The starting design was a 115-residue nanobody against a DUF3969 family protein from Bacillota, and it could not be placed on that target with any confidence.

Target sequence: MKLIIEIDNDTYLQSYLSILSIGVLECLEKKLISYDDAMNILYFPGIIDKFEEIFPDLGNALHLGTELEDVAELIPEKLAQSICEIRKLNSKSIKFDASKKQHVFYKLI

Starting nanobody: QLQLVESGGGLVQAGGSMRLSCAASRNIPRPEAGWHRQAPGKQRELVAKIGGRSTDYADSVKGRFTISRDNTKNTVYLQMNSLKVEDTAVYYCAATFHVVNVSYWGQGTQVTVSS

Folding the sequences together gives this model.
Amino acid sequence: MKLIIEIDNDTYLQSYLSILSIGVLECLEKKLISYDDAMNILYFPGIIDKFEEIFPDLGNALHLGTELEDVAELIPEKLAQSICEIRKLNSKSIKFDASKKQHVFYKLI
Amino acid sequence: QLQLVESGGGLVQAGGSMRLSCAASRNIPRPEAGWHRQAPGKQRELVAKIGGRSTDYADSVKGRFTISRDNTKNTVYLQMNSLKVEDTAVYYCAATFHVVNVSYWGQGTQVTVSS
């Protein structure tokens, strides 16, 4: 089974990824997922560089997310602060159009 | 705490070469790593830095110094060629966590270039 998500609007794409990032941070904070899981879901460098070209602020926040495993291992006393900073950046990137047009489409195949 | 240990410094004649190594006490962070130097009576200055896919150099060392990283050995290197007396300084390794704007520093290694 495959899920395909189509997003045809840049503002909705940025907001969707920012919401996903906040969800990933919450799961990391509550120890519901590993840092490897977070990297597999969202925080992997290959795709982040492409997002940064279009959405500099989102890309920066996602790059900071890739530091979290190293923070947890090497400077764990800064982990909560790190998660808080990334959450703030992601929250600023959430914007939805009041027009009520649908821009996010799901396909299950 | 993250500890960074520099090695490879010493005395070298002008025109010579030297390689500095910076080993982390644990896995080297994926974030930015770099080399800085401080000559007597001067402020510490950036020499070279290496981030994800990019490197950057001070103008005074461009073309002579090369920074590189071996993640399998948790080590960052600074290859210094065509050394000048002006390169005499204490060289410091640094690792920067941008998410919290915090840098960690080694204790430094002396490089002395004699004419």
């Amino acid at each position: 089974m495959k899920l395909i998500i189509e997003i045809d609007n840049d503002t909705y794409l940025q907001s969707y990824l920012s919401i996903l990032s906040i969800g990933v941070l919450e799961c990391l904070e509550k120890k519901l997922i590993s840092y490897d899981d977070a990297m597999n879901i969202l925080y992997f460098p290959g795709i982040i560089d492409k997002f940064e070209e279009i959405f500099p602020d989102l890309g920066n926040a996602l790059h900071l997310g890739t530091e979290l495993e190293d923070v947890a291992e090497l400077i764990p006393e800064k982990l909560a602060q790190s998660i808080c900073e990334i959450r703030k950046l992601n929250s600023k990137s959430i914007k939805f159009d009041a027009s009520k047009k649908q821009h996010v489409f799901y396909k299950l195949i | 705490q993250l500890q960074l240990v520099e090695s490879g410094g010493g005395l070298v004649q002008a025109g010579g070469s030297m390689r500095l190594s910076c080993a982390a006490s644990r896995n080297i962070p994926r974030p930015e790593a770099g080399w800085h130097r401080q000559a007597p009576g001067k402020q510490r200055e950036l020499v070279a830095k290496i981030g994800g896919r990019s490197t950057d150099y001070a103008d005074s060392v461009k073309g002579r110094f090369t920074i590189s990283r071996d993640n399998t050995k948790n080590t960052v290197y600074l290859q210094m060629n065509s050394l000048k007396v002006e390169d005499t300084a204490v060289y410091y390794c640094a690792a920067t966590f941008h998410v919290v704007n915090v840098s960690y520093w080694g204790q430094g290694t002396q490089v002395t270039v004699s004419s």

All structures and outcomes here were computed, and none was checked by experiment. Numbering runs sequentially along each chain, without an antibody scheme. Each mutant was made from, and compared with, the incumbent, meaning the best design up to that point.

H98P, in CDR3 — predicted call: no real difference. Neither version settled into a reliable pose, so there were no contacts to compare, and the start remained the incumbent.

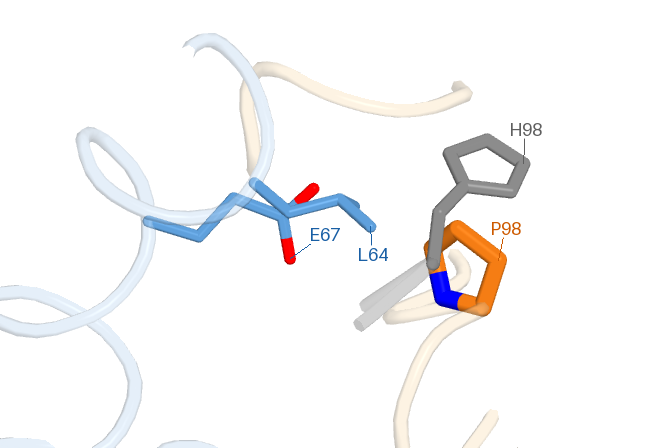
H98P is shown near target L64 and E67, with the old side chain gray, the new one orange and target residues blue. Here and below, any dashes link polar atoms that lie close in one sampled model; a bond that most other predictions lack is treated as absent in the text.

As for P31R in CDR1 with V99Y in CDR3, the binder ended up with worse predicted binding. Its placement was still uncertain, so contacts could not explain the decline.

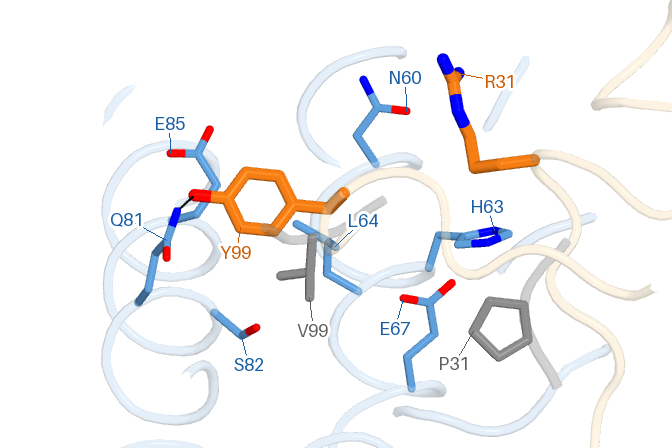
P31R and V99Y are shown with target H63, L64, E67 and S82.

Our model suggested that G51R, in CDR2, enhanced recognition of the target. The nanobody now took a definite pose. Where glycine had offered no side chain, arginine hydrogen-bonded to target N60, lay against H63 and formed a salt bridge with E67. Its length and positive charge plausibly suited this polar, acidic patch, and the mutant became the incumbent.

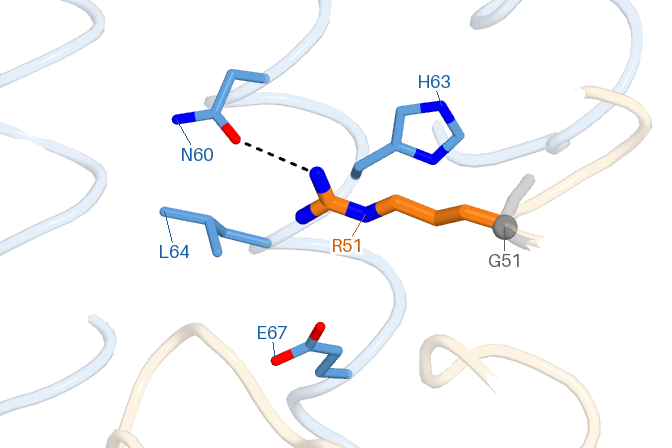
G51R is shown near target N60, H63 and E67, with the old binder laid onto the new pose.

In terms of predicted binding, V100M in CDR3 made the binder far inferior to the incumbent. Valine had nestled against target V71 and K78, whereas methionine left no dependable pose. The longer side chain may not have fitted there.

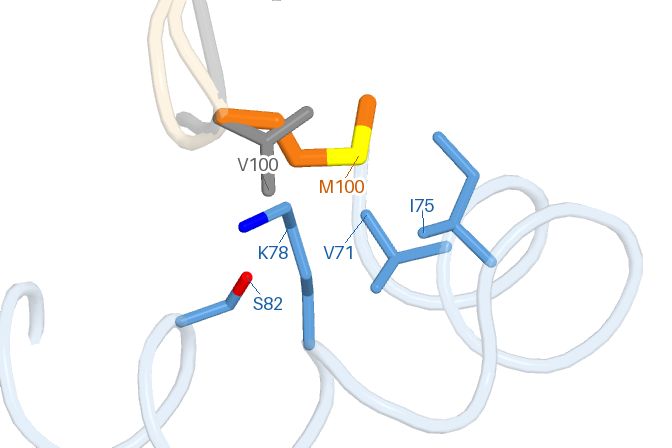
V100M is shown among target V71, I75, K78 and S82.

The affinity of the CDR1 mutant R26V with P31Y was estimated to be lower than the incumbent's. R26 had rested on target E73 and L74, pairing its charge with E73, while valine only grazed L74. Tyrosine, like proline, made marginal contact. The lost salt bridge was a plausible cause, though the edits were not separated.

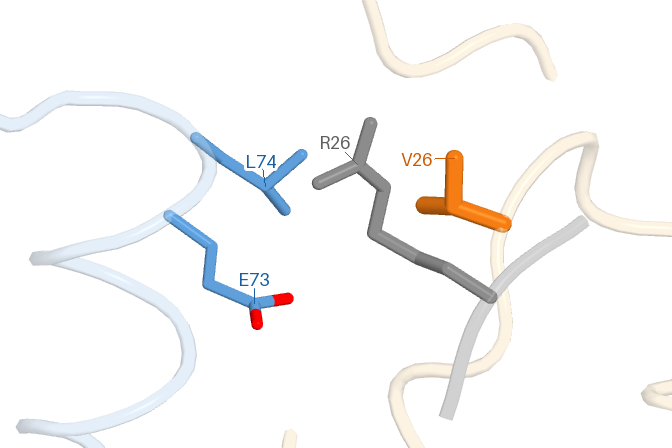
R26V is shown beside target E73 and L74.

P31Y with R51L — predicted call: worse. The pose became uncertain again. Leucine could supply neither arginine's hydrogen bond to target N60 nor its charge, although the tyrosine may also have contributed.

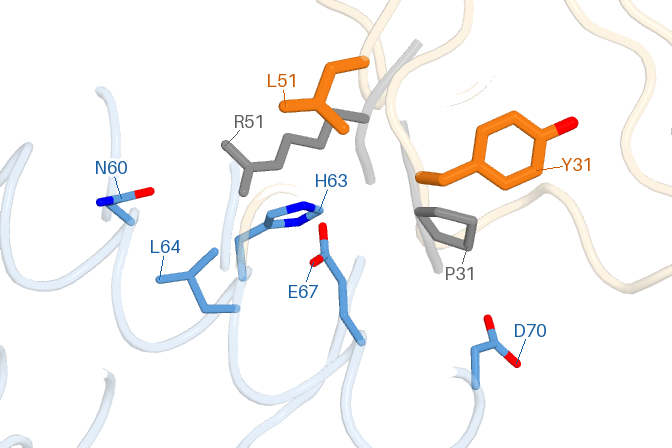
P31Y and R51L are shown with target N60, H63, E67 and D70.

As for H98K with Y104I, both in CDR3, modelled binding ended up worse. Lysine kept the backbone hydrogen bond to target E67, but isoleucine lost tyrosine's faint contact with target L74 and I75. Binder F97 also came off target E67, and new contacts from binder R30 and P31 to target D70 apparently did not compensate.

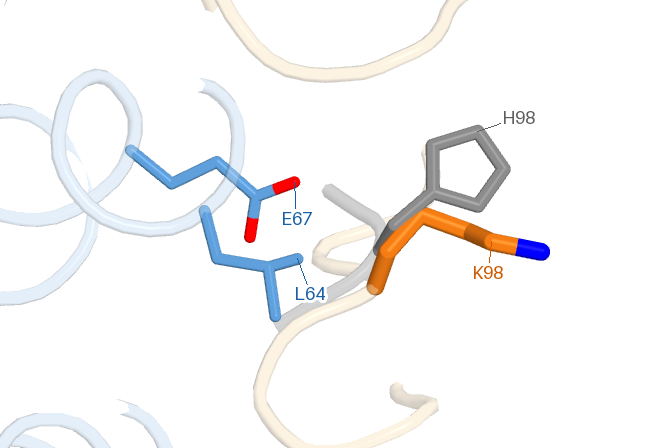
H98K is shown near target L64 and E67.

Our model suggested that R51K hindered recognition. Lysine preserved the salt bridge to target E67 but gave up N60 and H63, and binder R53 lost its backbone hydrogen bond to target D49. Charge alone therefore seemed insufficient: arginine's flat guanidinium group also offers a packing surface and more ways to donate hydrogen bonds.

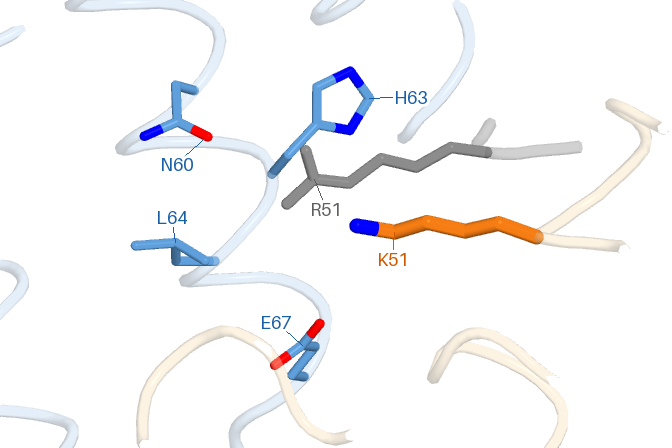
R51K is shown with target N60, H63 and E67.

For binding the target, R51Y with R53T in CDR2 was predicted to be inferior to the incumbent. Tyrosine still leaned on target H63 but made neither of arginine's polar interactions. Threonine stayed against target D49 without the backbone hydrogen bond, and binder F97 lost target E67. Either edit could have been responsible.

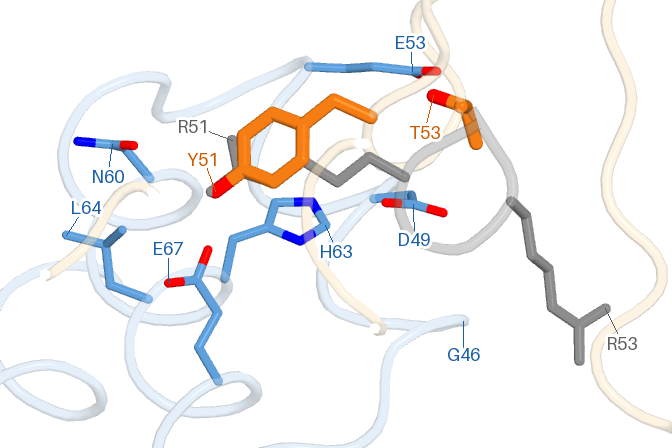
R51Y and R53T are shown with target D49, N60, H63 and E67.

The R30N mutant's affinity was estimated to be higher than the incumbent's. In CDR1, arginine had contacted target T66 and formed a salt bridge with E69. Asparagine gave up the bridge, stayed against T66 and hydrogen-bonded to its backbone. A short polar side chain seemed to fit this helix better, and R30N joined G51R in the incumbent.

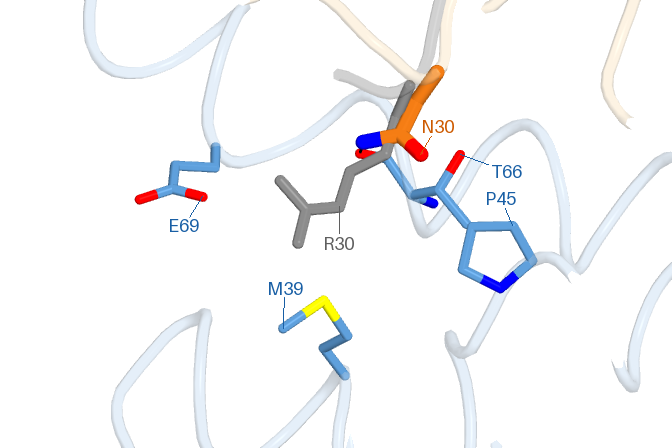
R30N is shown near target T66 and E69.

R53K with Y104W — predicted call: worse. Lysine only brushed target D49, losing the backbone hydrogen bond, and binder R51 lost its salt bridge to target E67. Tryptophan sat more firmly on target I75 than tyrosine had, and binder R26 reached target L74, but this added packing apparently fell short.

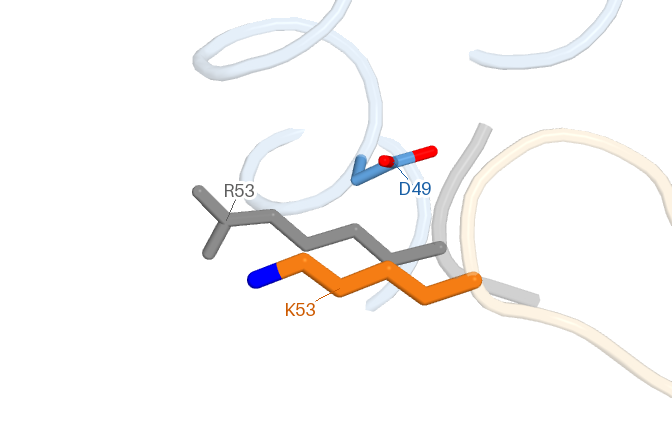
R53K is shown beside target D49.

As for R53K alone, the binder was expected to bind about as well as before, and the incumbent stayed. Lysine retained both the packing and the backbone hydrogen bond with target D49. That pointed to Y104W, alone or in combination, as the previous mutant's liability.

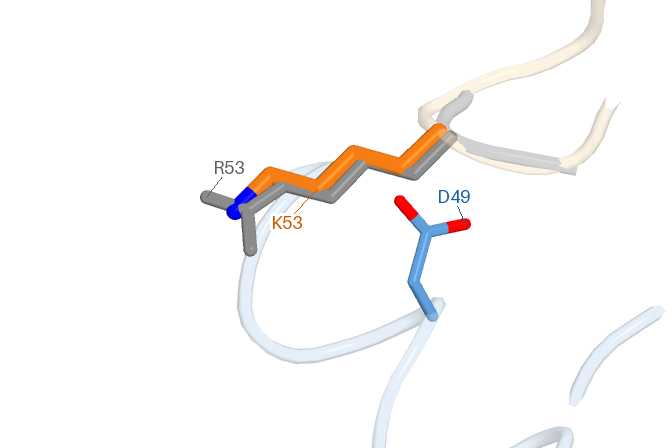
The single edit R53K is shown with target D49.

Our model suggested that V100M, now on the incumbent carrying R30N, severely hindered recognition. Valine's contacts with target V71 and K78 again gave way to an unresolved pose, strengthening the inference that this site had little room for methionine.

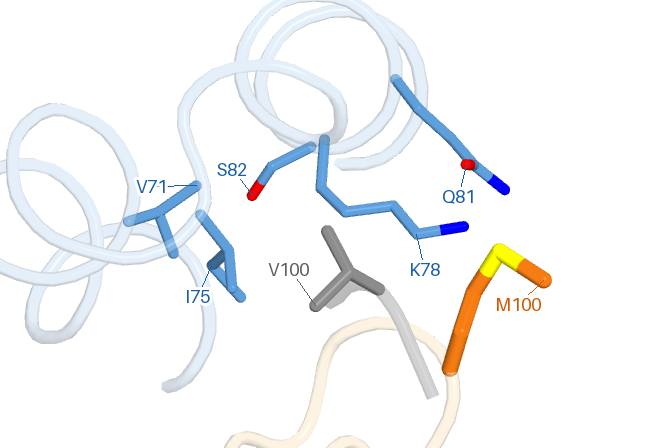
V100M is shown with target V71, K78, Q81 and S82.

In terms of modelled binding, R26L with V100I left the binder inferior to the incumbent. Leucine surrendered the salt bridges to target D70 and E73 and merely skimmed L74. Isoleucine kept target K78 but exchanged V71 for I75. Lost charge, extra bulk or both could have mattered.

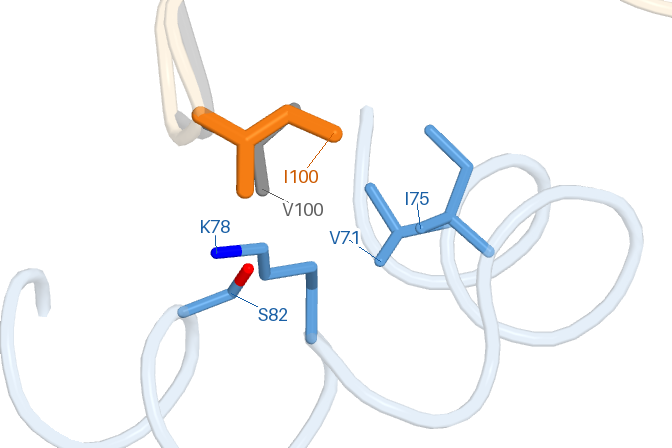
V100I is shown among target V71, I75 and K78.

The R53H mutant's affinity was estimated to be close to the incumbent's, and the edit was not kept. Histidine lost the packing against target D49 but held the backbone hydrogen bond, while binder R26 gained contact with target L74. Position 53 appeared to work mainly through its backbone.

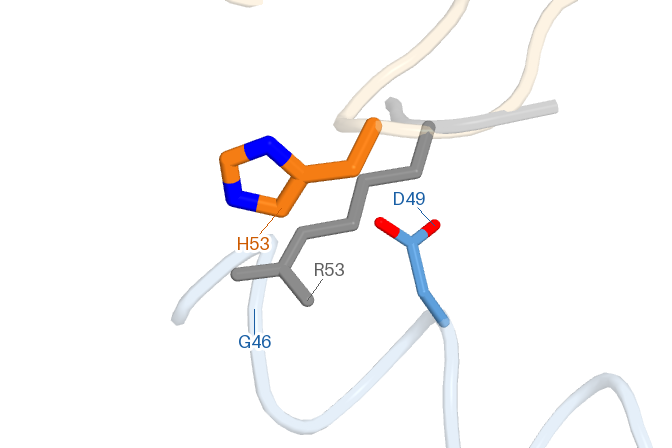
R53H is shown near target G46 and D49.

P31L with H98N — predicted call: far better. Leucine packed against target E67, which proline had scarcely reached, and asparagine kept the backbone hydrogen bond to that residue. Binder R51 moved its salt bridge from target E67 to E52, binder F97 shifted from target E67 to V71, and binder R26 gained target L74. Binder N30 lost its hydrogen bond to target T66. The loops may have seated better overall, but neither edit could be credited alone, and both entered the incumbent.

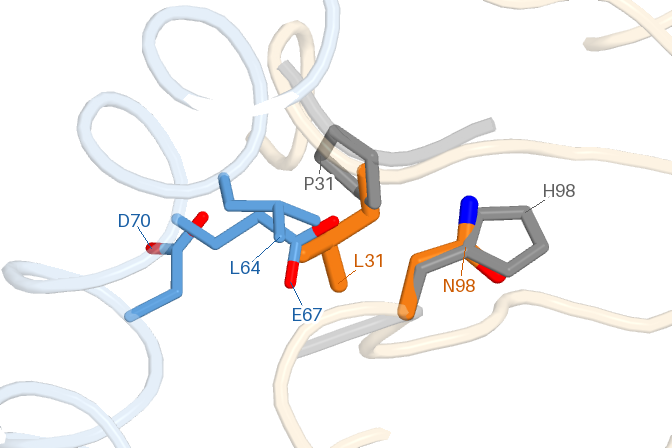
P31L and H98N are shown with target L64, E67 and D70.

As for L31Y, predicted binding ended up far worse. Leucine had lain against target E67, but tyrosine found no stable partner. Although binder R26 gained packing on target E73, binder F97 lost target V71 and I75, and binder V100 lost target Q81. The bulky ring in CDR1 probably disturbed the seating of CDR3.

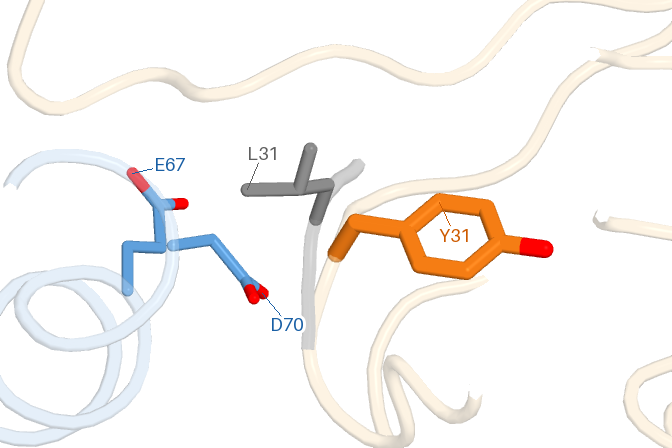
L31Y is shown beside target E67 and D70.

Our model suggested that V99Y with V100N greatly hindered recognition. V99 had fitted against target L64, E67, S82 and I86, with a backbone hydrogen bond to E67. Tyrosine kept only L64 and reached Q81 and E85 instead. Asparagine hydrogen-bonded to target S82 and kept K78, but traded valine's packing on Q81 and S82 for I75. Binder R51 also switched its hydrogen bond from target N60 to H63. This surface seemed to prefer compact nonpolar side chains, though the edits' effects could not be separated.

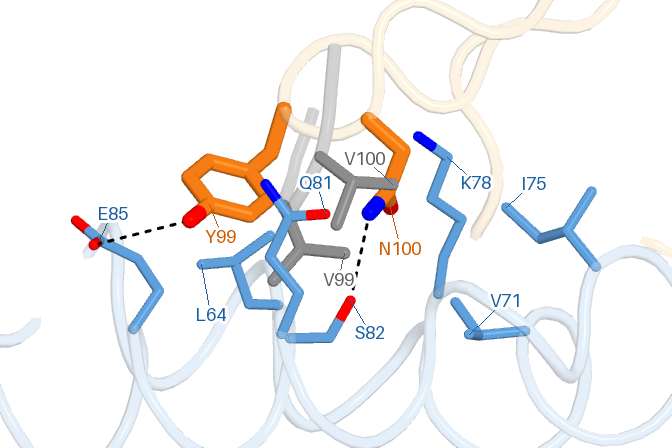
V99Y and V100N are shown with target L64, K78, Q81, S82 and E85.

The best design overall carried R30N, P31L, G51R and H98N. It had a confidently modelled interface and was predicted to bind far better than the start.

Final nanobody: QLQLVESGGGLVQAGGSMRLSCAASRNIPNLEAGWHRQAPGKQRELVAKIRGRSTDYADSVKGRFTISRDNTKNTVYLQMNSLKVEDTAVYYCAATFNVVNVSYWGQGTQVTVSS

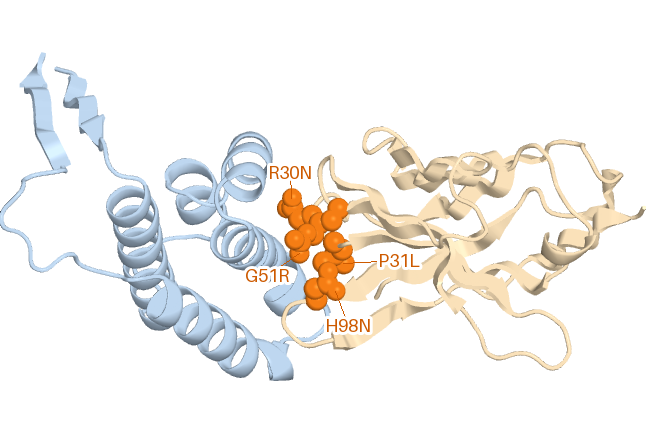
The final complex is shown with the target pale blue, the binder pale orange and the side chains changed from the start as orange spheres.

On this largely helical site, the predictions favored a nonpolar CDR3 core flanked by arginines. Binder F97 covered target D70, V71, L74 and I75. Small, branched V99 and V100 lay against target L64, K78, S82 and their neighbors, while the backbone of binder N98 and V99 bonded to target E67. Binder R51 engaged target E52, N60 and H63, and binder R26 paired with target D70 and E73, although it was never edited alone. In CDR1, the preference was for a short polar asparagine at 30 and for leucine at 31, which arrived together with N98. Binder position 53 tolerated arginine, lysine or histidine when its backbone bond to target D49 survived.

The predictions argued most clearly against methionine at 100, tyrosine at 31 and replacing R51, even with lysine. On the weaker evidence of paired edits, they also disfavored nonpolar replacements for R26, tyrosine at 99, isoleucine or asparagine at 100, and isoleucine or tryptophan at 104.